# Shaping a minibinder for SarZ

The target is the HTH-type transcriptional regulator SarZ, from Bacillota.

Target sequence: MSLKLVDTNISQLVREVSRKMDTILFPISDEYNLTNMKYKVLQEINKKNTANIGEIGQALGIADGNISNMCKKLEKEGYLKRTRSIEDERIVTVTLTDKGIEAVKNVKDELEKKYKNCKEDLTDEELEQIIYSFVILNKHLDNLASFE

Starting binder: HPPTTAEKAAIELREIIGSPFEEDREPAEIALAYLEGDTSVPTIHVLRAAADLLANAYRRFLRGDPPGARQ

Co-folded model of the target and the binder:
């Protein structure tokens, strides 16, 4: 089997699974004036407690200019504060406000409530098979990367 | 006796947790906890953790990064 054939089929699968999961896990919430991407940014900051804008952009695969503009909007909306480093003006750190922390928690709680019965459509055996399949693909893809 | 699917998955997840790929650690821990009987995490998050493991490895494959490469 050609390594390039594996790449083509896996690329489509990864993109479709990721897209569907994002739609399910990061909904737009009118109550909090948060788009999917705004919520992802706040969630990433929450994981790191304090991060610079570059770290958030890299973690989410977002260009520096786009992530910087989104953080400016989120600051204006009261979800985070930006602090420019005195020692290096190119470094801007971000932290969540109390409003930002609450918004991340409440959206997460609503998602968990909405989808807590997701397993109803899968048996334990089916879920175990899905986990195992993704794990062996994880290992296989890393092995393939080492050959090139 | 041959291992079950869950046992095989747990072995692989422990290897992933010990790997140099930091981005795989938390997803692998979530999936492993489920396989070891932790039902406190909703199934959708377990599924997302599994999907993240695949997506992370695919991104590394596209970049051609060796094990232990950049984050």
């Amino acid at each position: 089997m050609s390594l390039k054939l594996v790449d083509t089929n896996i690329s489509q699968l990864v993109r479709e699974v990721s897209r569907k999961m994002d739609t399910i896990l990061f909904p737009i919430s009118d109550e909090y004036n948060l788009t999917n991407m705004k919520y992802k940014v706040l969630q990433e900051i929450n994981k790191k407690n304090t991060a610079n804008i570059g770290e958030i952009g890299q973690a989410l695969g977002i260009a520096d200019g786009n992530i910087s503009n989104m953080c400016k909007k989120l600051e204006k909306e009261g979800y985070l504060k930006r602090t420019r480093s005195i020692e290096d003006e190119r470094i801007v750190t971000v932290t969540l406000t109390d409003k930002g922390i609450e918004a991340v928690k409440n959206v997460k709680d609503e998602l968990e409530k909405k989808y807590k019965n997701c397993k109803e459509d899968l048996t334990d055996e089916e879920l175990e098979q899905i986990i195992y399949s993704f794990v062996i693909l994880n290992k296989h893809l890393d092995n393939l990367a080492s050959f090139e | 006796h041959p291992p079950t699917t869950a046992e095989k998955a747990a072995i692989e997840l422990r290897e992933i947790i010990g790997s140099p790929f930091e981005e795989d650690r938390e997803p692998a821990e979530i999936a492993l906890a489920y396989l070891e009987g932790d039902t406190s995490v909703p199934t959708i998050h377990v599924l997302r953790a599994a999907a993240d493991l695949l997506a992370n490895a695919y991104r590394r494959f596209l970049r051609g990064d060796p094990p232990g490469a950049r984050q």

Every structure here, and every gain, loss or lack of change in binding, is computed rather than measured.

## Helices 2 and 3

Problem: Will arginine in place of the binder's Leu53 let it engage the target more strongly?

Solution: No, far less strongly, by prediction. Leu53, on helix 3, makes a backbone hydrogen bond to target Asn138. The mutant cannot be placed reliably on SarZ, so contacts cannot explain the loss. The starting design remains the template, the best design so far, on which each mutant is built.

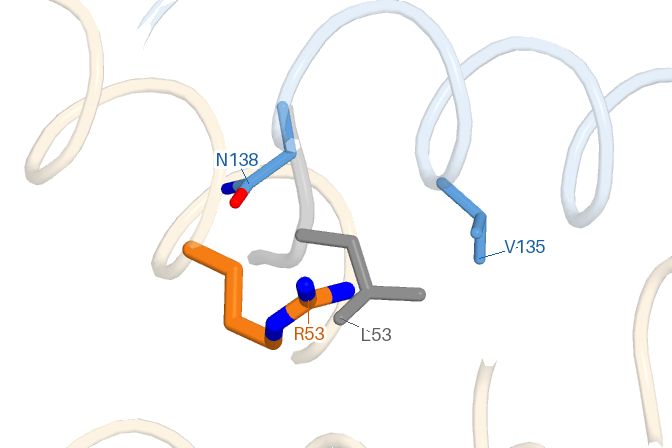
Arginine in place of Leu53 near target Val135 and Asn138, with the old side chain gray, the new orange and target residues blue. Only one of the repeated predictions is pictured each time, with dashes for its possible hydrogen bonds; the description keeps to bonds found in a majority of the models.

Problem: How does methionine in place of Leu35 affect the thermodynamic favorability of binding?

Solution: It is predicted to be essentially unaffected. Both side chains rest against target Ile131 from helix 2, and methionine adds target Glu128, while a few hydrophobic contacts lapse elsewhere. Leucine stays.

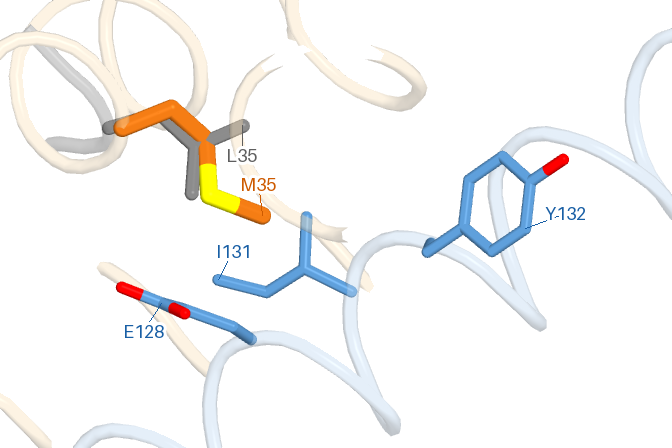
Methionine in place of Leu35, near target Glu128, Ile131 and Tyr132.

## Along helix 3 and the loop before it

Problem: Would one anticipate weaker binding with phenylalanine in place of His45 and glycine in place of Ala57?

Solution: No, better binding is predicted. His45 only grazes target Glu112, whereas phenylalanine lies against it and target Leu111. Glycine loosens alanine's contact with target Asn138 and Leu141. The added hydrophobic contact may outweigh that loss, but neither edit is tested alone. Both enter the template.

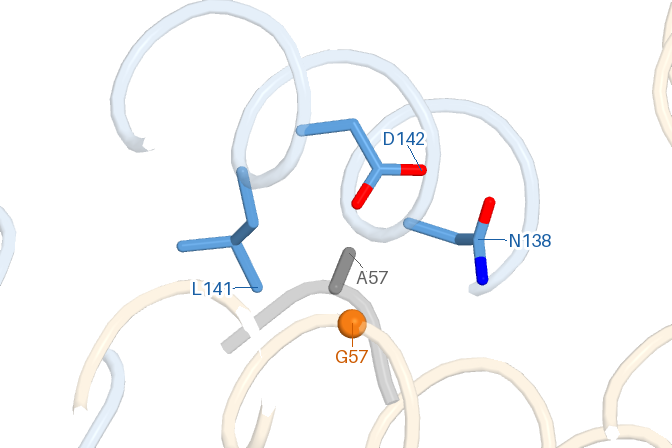
Glycine in place of Ala57, near target Asn138, Leu141 and Asp142.

Problem: In deciding what to keep, should we expect worse binding with leucine in place of Ala55?

Solution: No, about the same is expected. Alanine hardly reaches target Val14, while leucine meets both it and target Ser18. The extra contact apparently adds little, and alanine stays.

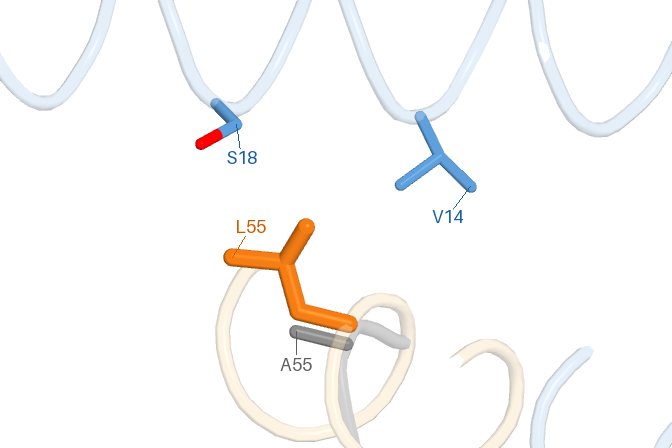
Leucine in place of Ala55, near target Val14 and Ser18.

Problem: Is a mutant with threonine in place of Ser40 and serine in place of Pro42 worse at binding than the template?

Solution: No, they are predicted to be comparable. Loop position 40 has no lasting target contact either way. Ser42 keeps proline's contact with target Glu112 but loses target Tyr115. Neither edit is kept.

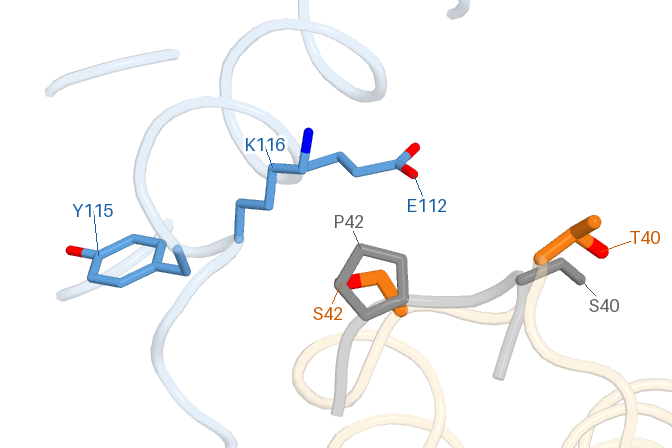
Serine in place of Pro42 and threonine in place of Ser40, with target Glu112, Tyr115 and Lys116.

Problem: Will histidine in place of Pro42 and glutamate in place of Tyr58 let the binder engage more strongly?

Solution: No, about as strongly, as modelled. Histidine retains target Glu112 but not Tyr115. Glutamate loses target Ile10, yet preserves tyrosine's hydrogen bond to target Ser11 and contact with target Val14, which may be enough. The template stands.

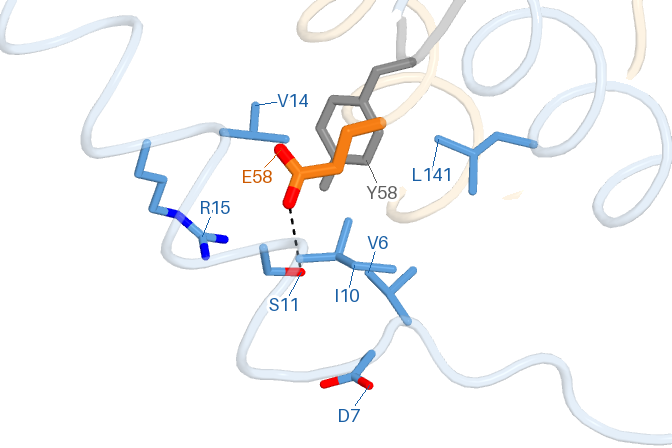
Glutamate in place of Tyr58, near target Ile10, Ser11 and Val14.

Problem: What does isoleucine in place of Ala55 do to the favorability of binding?

Solution: Predicted favorability hardly moves. Like leucine, isoleucine extends beyond alanine to target Val14 and Ser18, suggesting that hydrophobic bulk here is tolerated but unrewarded. Alanine stays.

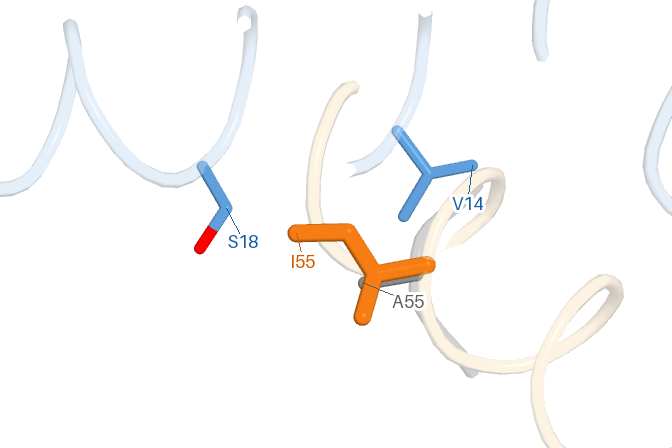
Isoleucine in place of Ala55, near target Val14 and Ser18.

Problem: Would one anticipate weaker binding with phenylalanine in place of Arg48?

Solution: No, better binding is predicted. Arginine touches target Met21 and forms a salt bridge with target Asp22, but sits near the like charge of target Lys40. Phenylalanine nestles against the target's Met21, Ile24 and Leu111. Covering this hydrophobic patch and removing the repulsion plausibly outweigh the lost salt bridge. Phe48 joins the template.

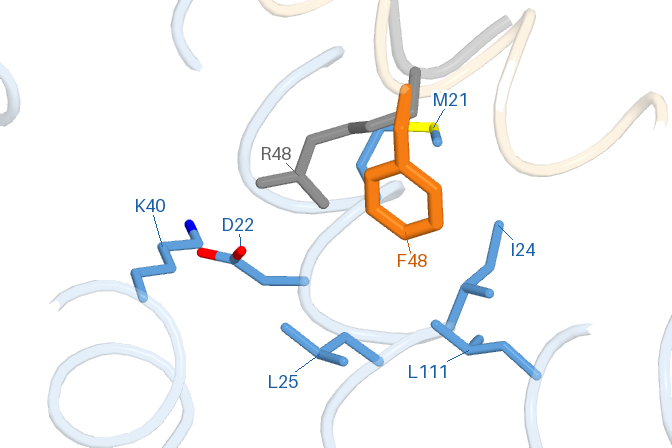
Phenylalanine in place of Arg48, near target Met21, Asp22, Ile24, Lys40 and Leu111.

## Helices 1 and 3

Problem: In choosing what to keep, should we expect worse binding with aspartate in place of Ile16 and histidine in place of Leu54?

Solution: Yes, far worse binding is predicted. On helix 1, aspartate gives up isoleucine's packing against target Val135 and Lys139. Histidine keeps leucine's target neighbors, Val14, Phe134 and Leu137, and adds target Leu13, but puts a polar ring among hydrophobic side chains. Either edit could be responsible, and both are dropped.

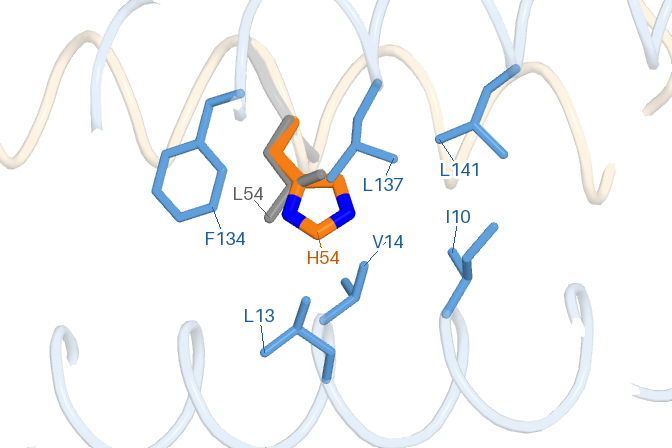
Histidine in place of Leu54, near target Leu13, Val14, Phe134 and Leu137.

Problem: Is binding worse with isoleucine in place of both Pro2 and Thr5?

Solution: No, it is computed to be comparable. Position 2 makes no lasting contact, and either residue at position 5 meets target Glu128, Gln129 and Tyr132. The template is unchanged.

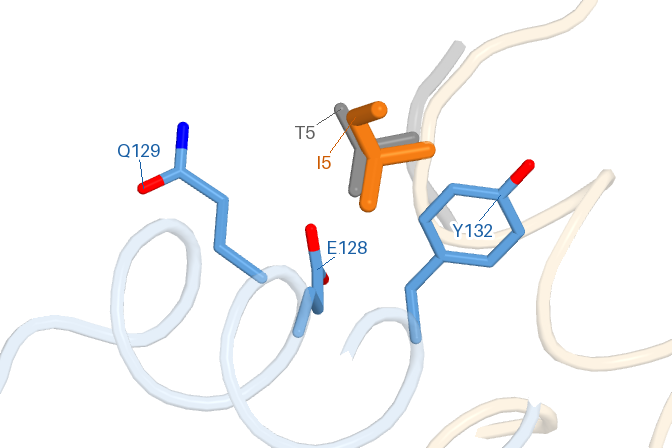
Isoleucine in place of Thr5, near target Glu128, Gln129 and Tyr132.

Problem: Will serine in place of Phe45 and glutamate in place of Ala55 let the binder engage more strongly?

Solution: Yes, more strongly, by prediction. Serine trades the ring's contacts with target Lys108 and Leu111 for a hydrogen bond to target Glu112, a natural partner for a hydroxyl. Glutamate settles against target Ser18, which alanine only brushes. The binder's Thr43, Ile44 and Arg59 also gain contacts. Credit belongs to the pair, and both edits enter the template.

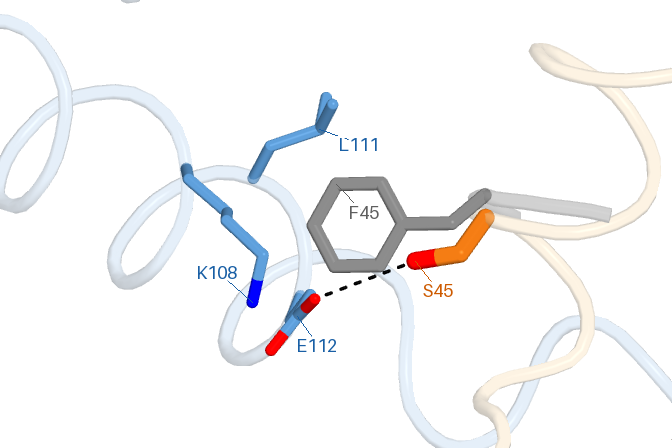
Serine in place of Phe45, near target Lys108, Leu111 and Glu112.

Problem: How is the favorability of binding affected by leucine in place of Phe48 and valine in place of Asn56?

Solution: It is predicted to go down. Leucine holds target Met21 and Leu111 but loses the ring's contacts with target Ile24 and Leu25. Valine loses asparagine's faint contact with target Ala59. Poorer coverage of the hydrophobic patch is a plausible cause, though the edits are not separated. Neither is kept.

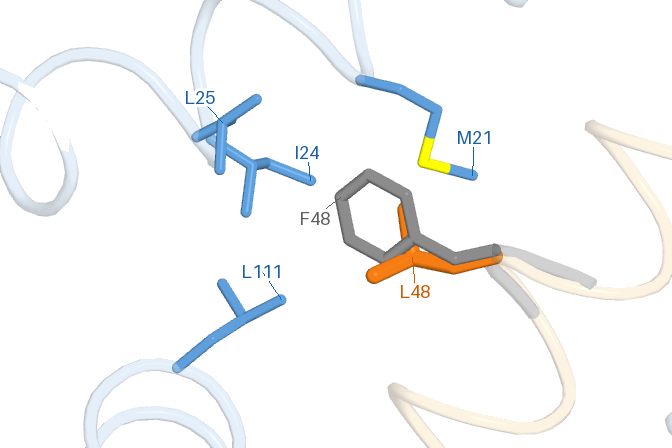
Leucine in place of Phe48, with target Met21, Ile24, Leu25 and Leu111.

Problem: Would one anticipate weaker binding with leucine in place of Ala51 and proline in place of Leu54?

Solution: Yes, weaker binding is predicted. Leu51 presses against target Val17, Ser18, Met21 and Phe134, where alanine makes little contact. Proline retains target Phe134 and Leu137 but loses target Val14 and Val17. Crowding at 51 or proline's strain on the helix could be to blame. The template stands.

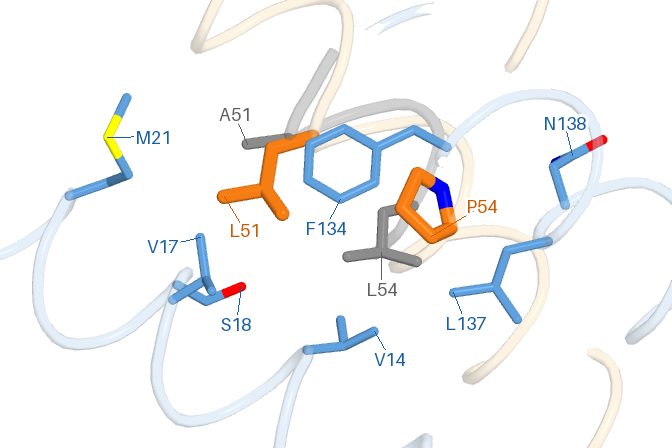
Proline in place of Leu54 and leucine in place of Ala51, with target Val14, Val17, Met21 and Phe134.

## Helix 2 and its neighbors

Problem: In deciding what to keep, should we expect worse binding with valine in place of Leu13 and lysine in place of Pro27?

Solution: No, about the same is expected. The smaller valine still reaches target Val135. Proline only skims target Lys47 and lysine finds no steady partner, so little seems at stake there. Neither edit is kept.

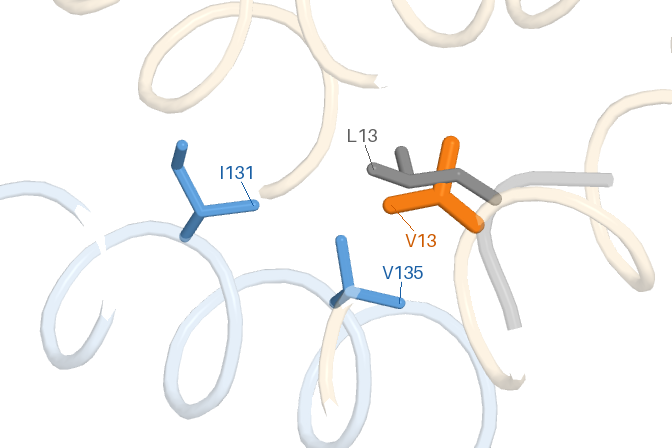
Valine in place of the binder's Leu13, near target Ile131 and Val135.

Problem: Is a mutant with leucine in place of Glu23 and glutamine in place of Ala51 worse at binding?

Solution: Yes, it is predicted to be worse. Leucine firms up glutamate's slight contact with target Ala59. Glutamine meets target Met21, bringing a larger, polar group into hydrophobic surroundings, while the binder's Phe48 loses target Ile24. That may explain the decline, though Leu23 could contribute. Both are dropped.

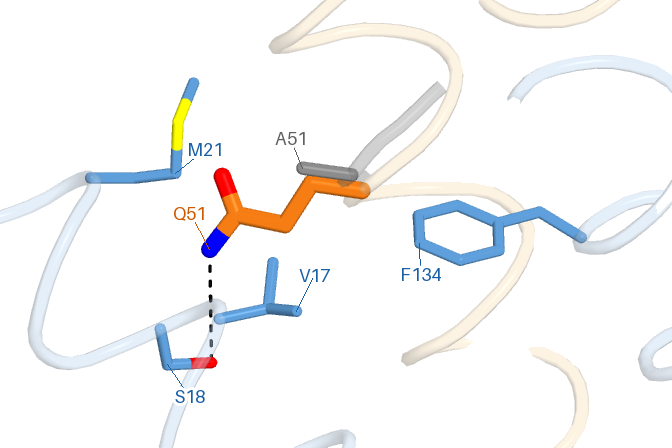
Glutamine in place of Ala51, near target Val17, Ser18, Met21 and Phe134.

Problem: Will tryptophan in place of Glu26 let the binder engage more strongly?

Solution: No, about as strongly, as modelled. Either side chain lies against target Lys47, and the large ring finds no further partner. Glutamate stays.

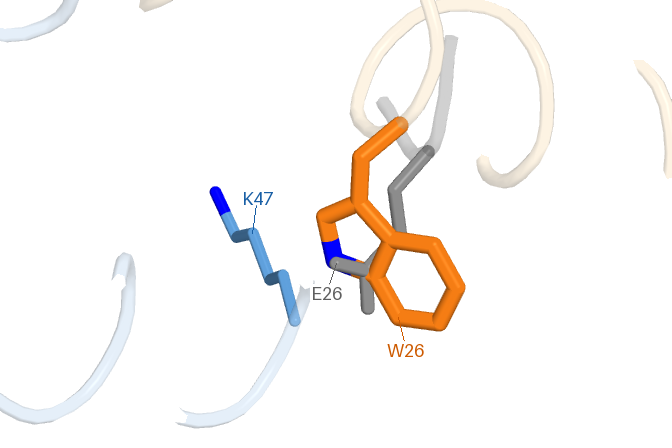
Tryptophan in place of Glu26, near target Lys47.

## The middle of helix 3

Problem: How do isoleucine in place of Ala51 and glutamine in place of Glu55 affect the favorability of binding?

Solution: Predicted favorability goes down. Isoleucine leans on target Val17 and Met21, which alanine scarcely reaches, and glutamine hydrogen-bonds to target Ser18 where glutamate simply packs. As with every larger residue tried at 51, the binder's Phe48 loses target Ile24. This suggests crowding, although each such mutant carries a second edit. The template stands.

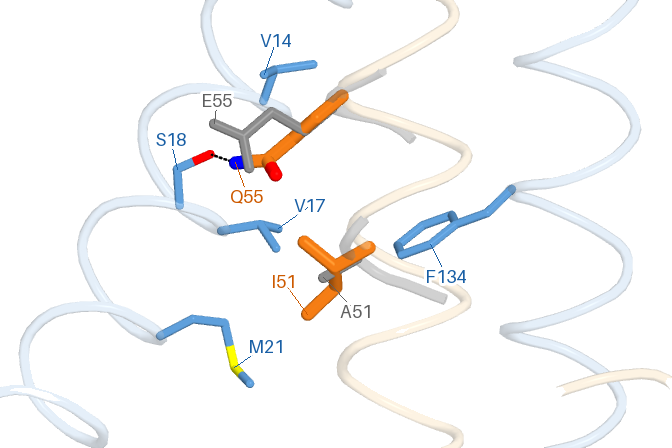
Isoleucine in place of Ala51 and glutamine in place of Glu55, near target Val17, Ser18 and Met21.

## The whole interface

The best design carries serine in place of His45, phenylalanine in place of Arg48, glutamate in place of Ala55 and glycine in place of Ala57. It is predicted to bind far better than the start, with a confidently modelled interface.

Best binder: HPPTTAEKAAIELREIIGSPFEEDREPAEIALAYLEGDTSVPTISVLFAAADLLENGYRRFLRGDPPGARQ

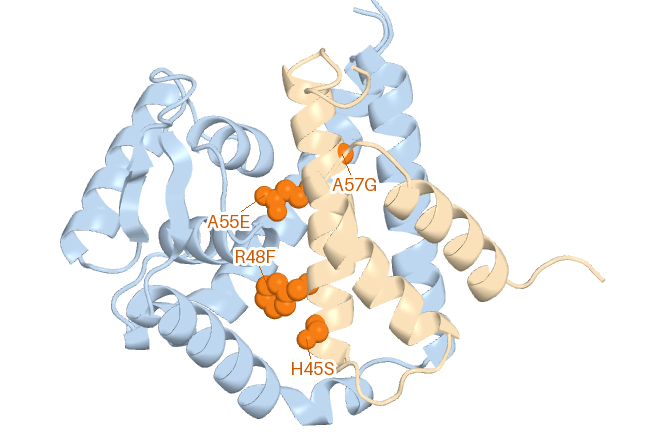
The final complex, with the target pale blue, the binder pale orange and side chains that differ from the start as orange spheres.

The predictions favor a hydrophobic face on helix 3: an aromatic ring at 48 for the target's Met21, Ile24, Leu25 and Leu111, and leucine at 54 for its Val14, Val17, Phe134 and Leu137. Hydrophobic residues on the other helices extend this face, with Leu13 and Ile16 meeting target Val135, and Tyr34 and Leu35 meeting target Ile131.

Around it, the favored design pairs polar groups. Ser45, adopted together with Glu55, bonds to target Glu112, and Tyr58 to target Ser11. Glu12 and Glu15 form salt bridges with target Lys139, and Arg60 with target Asp142.

The predictions argue against arginine at 53. From paired edits only, they also favor keeping 51 small and avoiding leucine at 48, aspartate at 16, and histidine or proline at 54. Extra hydrophobic bulk at 5, 26 or 55 brings no predicted gain.